# Designing a minibinder against RnpM

The target is the RNase P modulator RnpM from Ezakiella, possibly just one domain of it.

Target sequence: MTKTKKEVLRTCIVCRKQFLKEDLIRVVRTADSLVVVDNTGKINGRGAYISKNEDVINDKNLRFRIQNALKVKFSDEEFEKLLSDIKEGAMLE

Starting binder sequence: NSPEREEALRRLRRRLMRIARRIMRRLKRRVERLVPSPRLQRIIIREIARILVRIVDRIVEAAAQ

A model of the two together, with the target as the first chain:
Amino acid sequence: MTKTKKEVLRTCIVCRKQFLKEDLIRVVRTADSLVVVDNTGKINGRGAYISKNEDVINDKNLRFRIQNALKVKFSDEEFEKLLSDIKEGAMLE
Amino acid sequence: NSPEREEALRRLRRRLMRIARRIMRRLKRRVERLVPSPRLQRIIIREIARILVRIVDRIVEAAAQ
């Protein structure tokens, strides 16, 4: 039994590689079926994790991968806002 | 429109994002020292990040034209 904080790994829904949870962008579907970027890790709901890698964030299939992971469907406007928030999250280390 | 041009634009975006992240790290440290309110710190840092993303997107868009 160790006293150190354990590293928590999550799989990026786009590139399928594992990263530390803190190095990923969490997108969460809330109970109200709103999809938001969770910068705190504390928002309750189904989450999907996305690498901060530019090729991942700009992947043409990103929208569909998020929709499948969270069981939601976006309008174009909803996805564009979400993508903007994802890009902001990738800027913040 | 060619695969080579698309790859060059992707490389440009990656390089610009590396620069922007370096700028973001330096500014974040300064904001954290200069701004006493944690709430105001978060607002300022988020707005800077939004601006930097917008600048990168505009440069890449301009290069694509």

All structures and changes in binding described here are computed predictions, and none has been checked by experiment.

## 1. R46→P and L52→I

With R46→P and L52→I in its second helix, the binder is predicted to bind far worse than the starting design, which remains the incumbent. Originally, binder R46 grazes target N39 and E88, while binder L52 rests against target M91. The variant cannot be placed reliably on the target. Proline may disrupt the helix, but its effect cannot be separated from that of isoleucine.

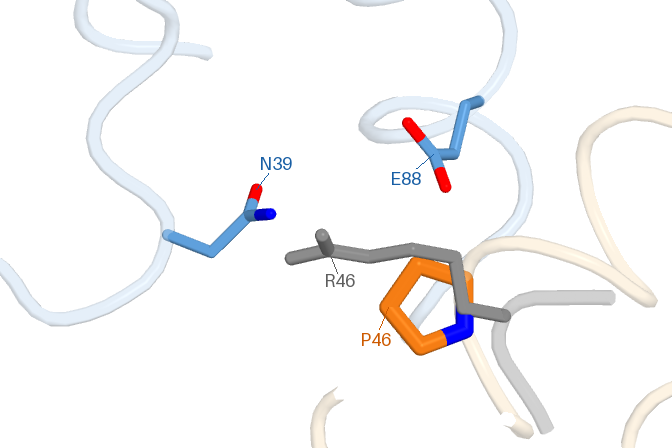
R46→P near target N39 and E88, with the old side chain gray, the new one orange and target residues blue. The close-ups each come from a single predicted structure, whose polar contacts are dashed; the description keeps to bonds found in a majority of the models.

## 2. R46→M and L52→Q

Replacements R46→M and L52→Q leave predicted affinity about the same, and neither is kept. Binder M46 meets target L92, while binder M24 loses its contact with that leucine, so gain and loss may cancel. Binder Q52 still lies against target M91, suggesting that this contact tolerates a polar side chain.

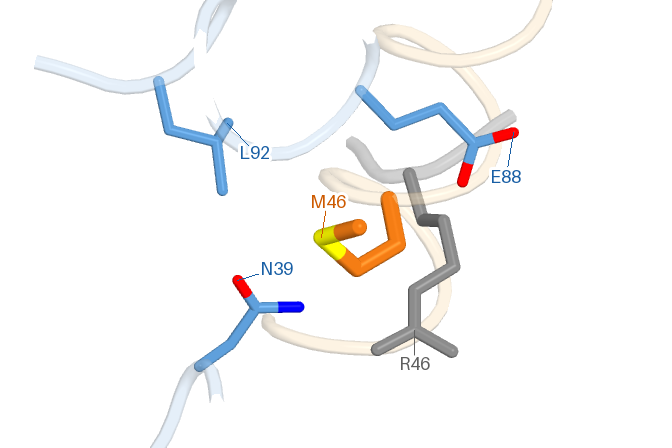
R46→M with target N39, E88 and L92.

## 3. R21→K and R25→T

The variant carrying R21→K and R25→T in the first helix is predicted to bind about as well as the incumbent, which stays. Binder R21 hydrogen-bonds to the target backbone at K52 and A90, forms a salt bridge with E54 and leans on M91. Lysine only brushes target K52, A90 and M91, and threonine gives up the salt bridge from binder R25 to target E93. The contacts do not explain why these losses cost so little.

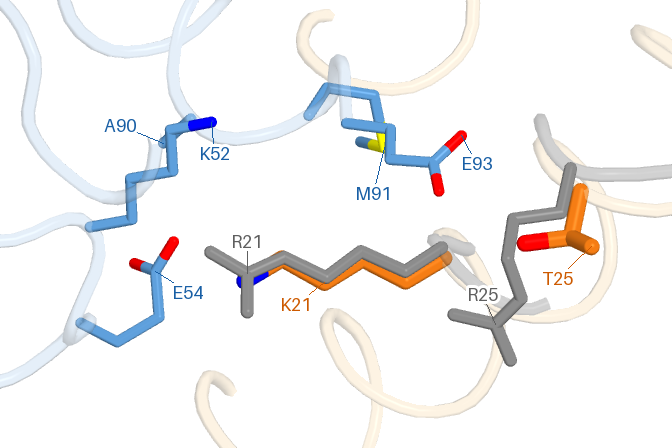
R21→K and R25→T with target K52, E54, A90, M91 and E93.

## 4. R50→Q

Predicted affinity decreases with R50→Q, so arginine is retained. From the second helix, binder R50 lies against target E88 and forms a salt bridge with it. The variant has no dependable modelled position, but neutral glutamine cannot make that bridge, suggesting that positive charge near this glutamate matters.

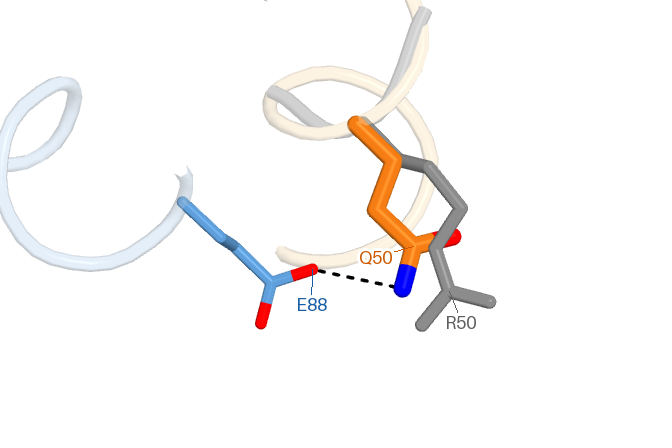
R50→Q beside target E88.

## 5. R46→K and R50→H

Together, R46→K and R50→H make little difference to predicted affinity, and the incumbent stands. Binder H50 touches target E88 and hydrogen-bonds to it, while binder position 46, formerly a glancing contact, takes over the salt bridge. The charge that complements this glutamate can apparently come from either of two neighbouring helical turns.

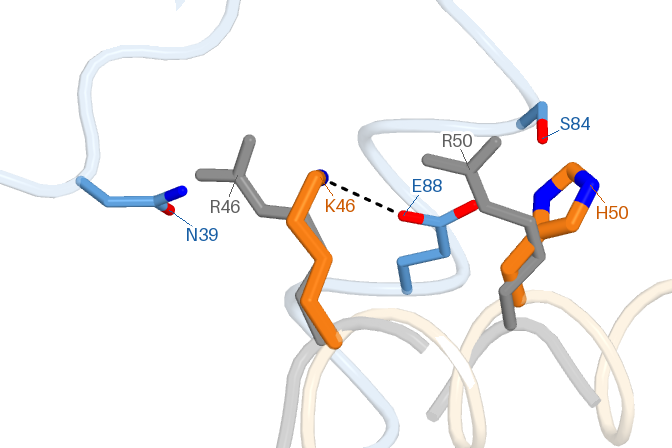
R50→H and R46→K with target N39, S84 and E88.

## 6. R10→A and R21→Y

The binder with R10→A and R21→Y is predicted to bind worse and is set aside. In the incumbent, binder R10 only skims target D55, whereas binder R21 engages target E54, M91 and nearby backbone. Tyrosine lacks arginine's charge and its spread of hydrogen-bond donors, which may account for the decline. However, the variant's placement is uncertain, and alanine could also contribute.

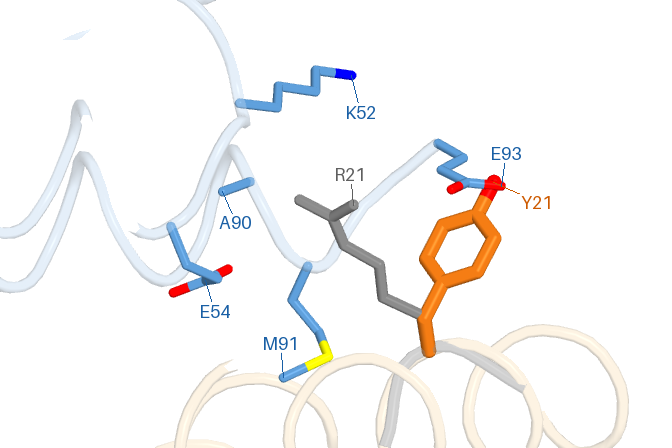
R21→Y, laid onto the earlier design's pose, with target K52, E54, A90, M91 and E93.

## 7. M17→T and V53→Y

Predicted affinity decreases sharply with M17→T and V53→Y, and both are dropped. Binder M17, in the first helix, contacts target E54 and M91, while binder V53, in the second, sits against target K87. No reliable complex emerges for the variant. Tyrosine may crowd the interface, or β-branched threonine may weaken its helix.

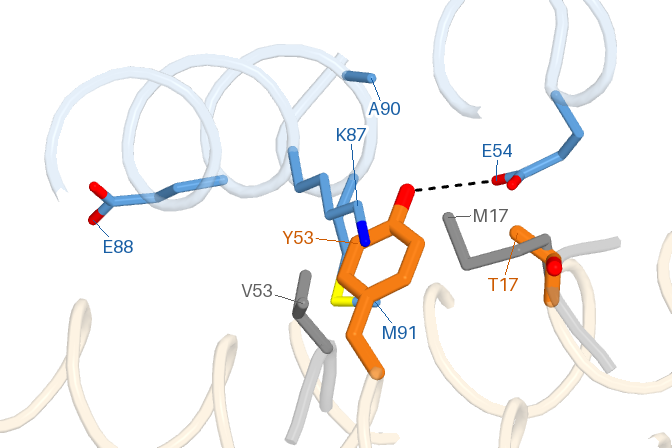
V53→Y and M17→T with target E54, K87, E88, A90 and M91.

## 8. M17→K and E47→M

With M17→K and E47→M, the variant is predicted to bind better and becomes the incumbent. Binder K17 preserves methionine's contacts with target E54 and M91 and adds a salt bridge to E54. Nearby, binder R21 gains contact with target E93 and loses its hydrogen bond to the backbone of target K52.

Binder position 47, in the second helix, has no lasting target contact before or after, although removing a negative charge could suit this acidic surface. Neither replacement can be credited alone.

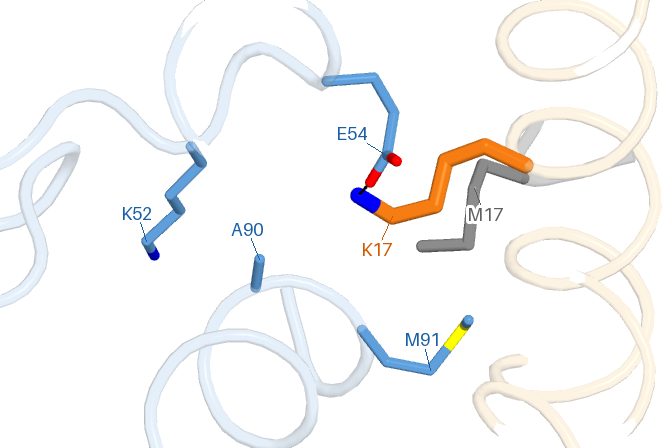
M17→K with target K52, E54, A90 and M91.

## 9. A49→S and D57→Y

The pair A49→S and D57→Y produces a large decrease in predicted affinity and is discarded. In the second helix, binder A49 nestles against target M91 and L92, and binder D57 forms a salt bridge with target K87. Serine brings a hydroxyl to a hydrophobic contact, while tyrosine removes a complementary charge. Either could be harmful, and the modelled complex is too uncertain to distinguish them.

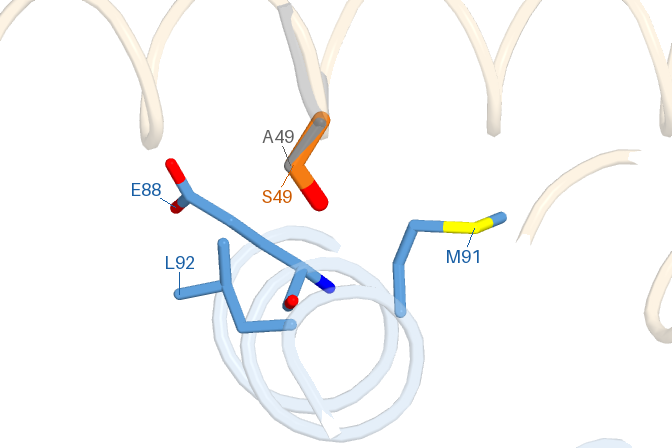
A49→S, laid onto the earlier design's pose, with target E88, M91 and L92.

## 10. K17→R and R46→K

Predicted affinity decreases when K17→R is combined with R46→K, leaving the incumbent in place. Binder R17 keeps the salt bridge to target E54 but no longer rests on target M91. Binder R46 lies against target E88 in the incumbent, whereas lysine scarcely reaches it. Both replacements preserve charge, so side-chain shape or reach at one or both positions is the likelier cause.

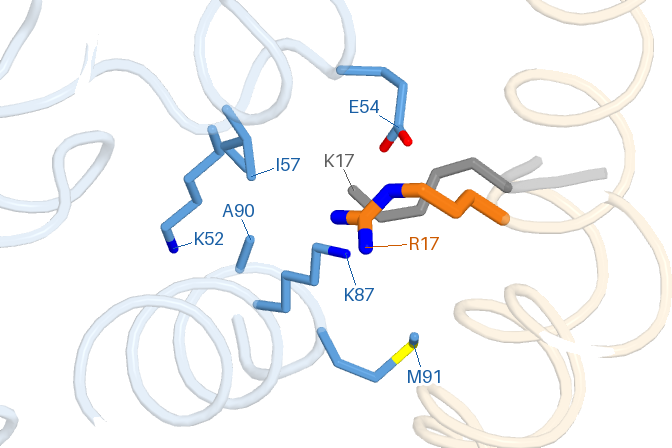
K17→R with target K52, E54, I57, K87, A90 and M91.

## 11. A49→L

The A49→L variant is predicted to bind far worse, so alanine stays. The methyl group of binder A49 fits against target M91 and L92, and with leucine the binder has no trustworthy placement. Leucine is also hydrophobic, which points to size as the problem: the helix probably approaches the target too closely here to accommodate it.

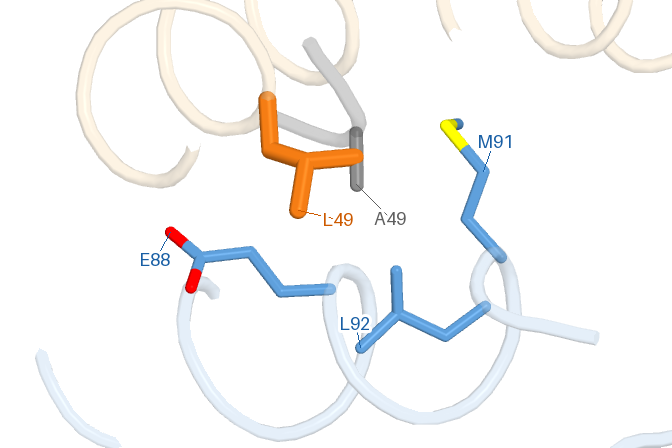
A49→L with target E88, M91 and L92.

## 12. R21→F

With R21→F, predicted affinity decreases greatly, and the incumbent is unchanged. Binder R21 currently lies along target E93 and hydrogen-bonds to the target backbone at A90 and E93. The variant's contacts cannot be assigned with confidence, but a phenyl ring offers neither hydrogen-bond donors nor charge. As with tyrosine earlier, an aromatic side chain seems ill suited to this polar site.

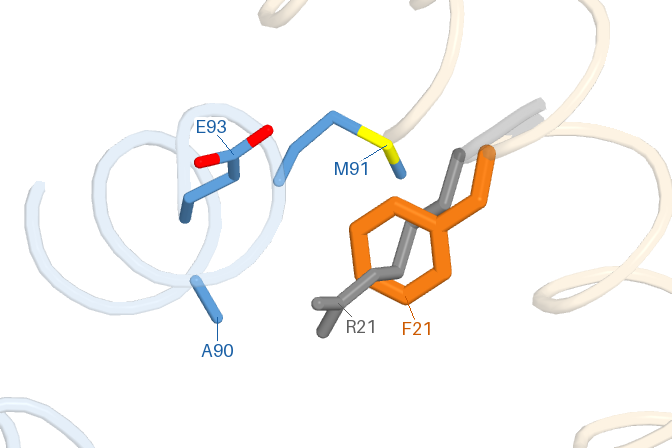
R21→F with target A90, M91 and E93.

## 13. R46→Y

The binder bearing R46→Y is predicted to bind much worse and is not carried forward. Binder Y46 maintains arginine's contact with target E88 and also reaches target L92, so packing alone does not explain the result. Lost charge may contribute, but neutral methionine was tolerated here alongside L52→Q, so the rigid, bulky ring may matter too.

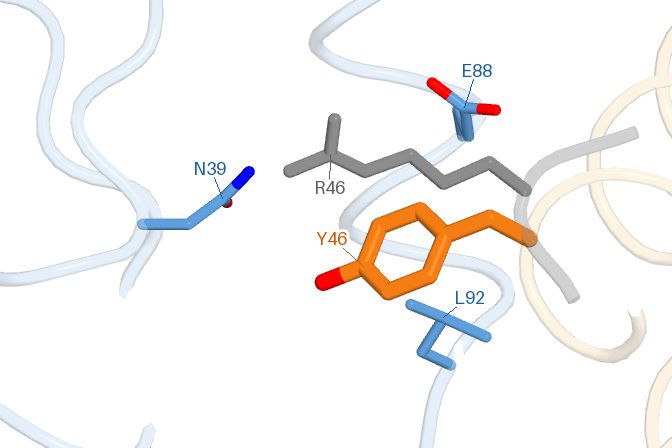
R46→Y with target N39, E88 and L92.

## 14. K17→A

Predicted affinity increases with K17→A, making this variant the incumbent. Binder A17 still touches target E54 but gives up the salt bridge and the contact with target M91. Binder R21 now bridges to target E54 instead, losing its hydrogen bond to the target backbone at A90 and its packing against target E93.

A small residue at position 17 may leave room for the arginine, one turn along, to reach the glutamate. A replacement can thus matter through its neighbours as well as through its own contacts.

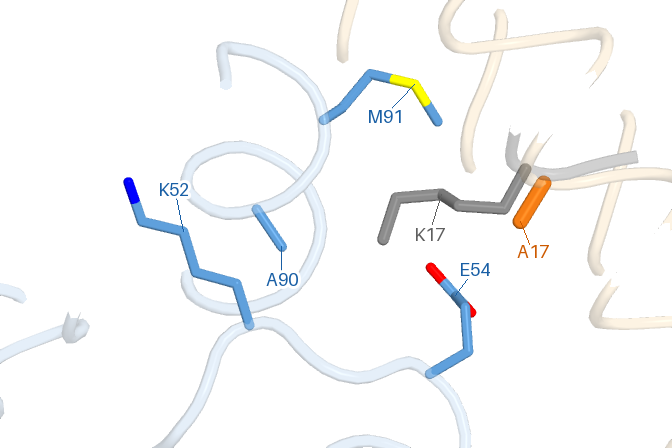
K17→A with target K52, E54, A90 and M91.

## 15. P38→R

The replacement P38→R leaves predicted affinity essentially unchanged and is not adopted. Neither proline nor arginine makes a persistent target contact from this position in the binder's second helix. Extra positive charge appears to offer little without a partner in reach.

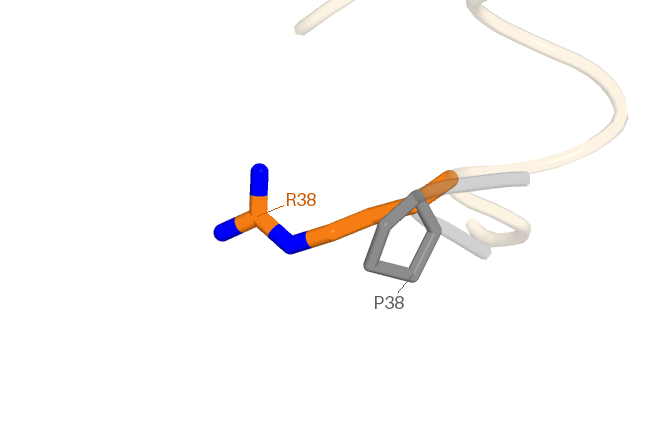
P38→R, with no target residue close enough to be drawn.

## 16. R10→M and R21→K

Combining R10→M with R21→K gives a variant that is predicted to bind better, and it becomes the incumbent. Where binder R10 only grazed target D55, methionine settles against both E54 and D55. Binder K21 forms a salt bridge with target E93, in place of arginine's bonds to target E54 and the K52 backbone. Binder R13 also loses a hydrogen bond to target N58.

Lysine at position 21 brought no gain earlier alongside R25→T, which hints that methionine's packing helps. The surrounding sequence differs, however, and neither replacement is tested alone.

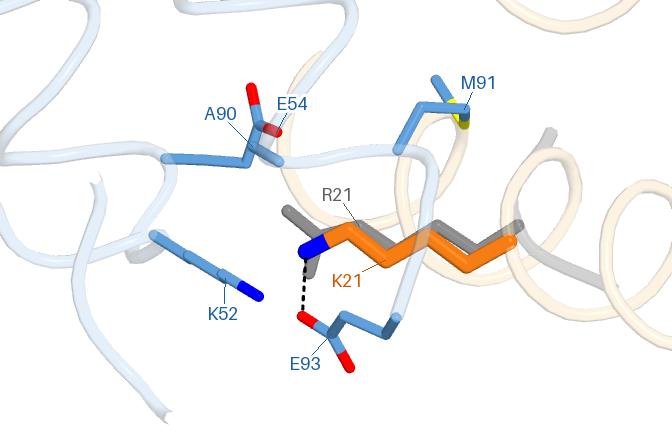
R21→K with target K52, E54, A90, M91 and E93.

## The resulting design

The overall best design is variant 16, which differs from the start by R10→M, M17→A, R21→K and E47→M. It is predicted to bind far better than the starting design, and its interface is modelled with confidence.

Final binder sequence: NSPEREEALMRLRRRLARIAKRIMRRLKRRVERLVPSPRLQRIIIRMIARILVRIVDRIVEAAAQ

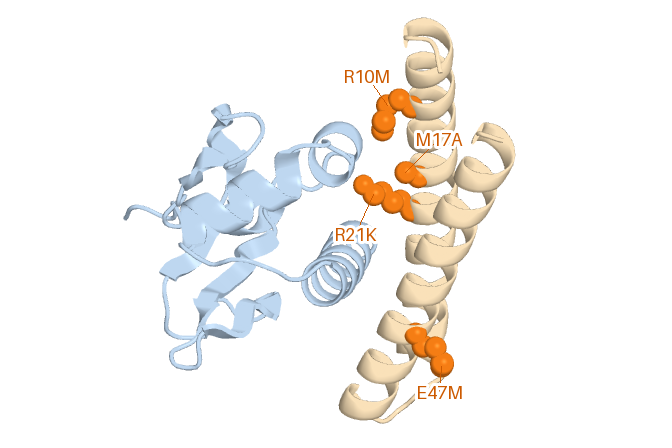
The whole final complex, with the target pale blue, the binder pale orange and side chains that differ from the start as orange spheres.

## What this target wants from a binder

The predictions favor a close hydrophobic fit around target M91, supplied by binder A20, M24, A49, L52 and V53, with M24 and A49 also meeting target L92. Position 49 appears to need a small side chain, while position 52 can accept glutamine, at least alongside M46.

Around this centre, they favor complementary charges: binder R14 with target D55, binder K21 with target E93, binder R46 and R50 with target E88, and binder D57 with target K87. Beside target E54, alanine is preferred to lysine at binder position 17, and methionine at position 10 is favored in combination with K21.

The predictions argue against bulk at binder position 49, aromatic rings at 21 and 46, and removing the charge at 50 without a substitute nearby. On the less direct evidence of paired replacements, they also disfavor proline at 46 and tyrosine at 53 or 57.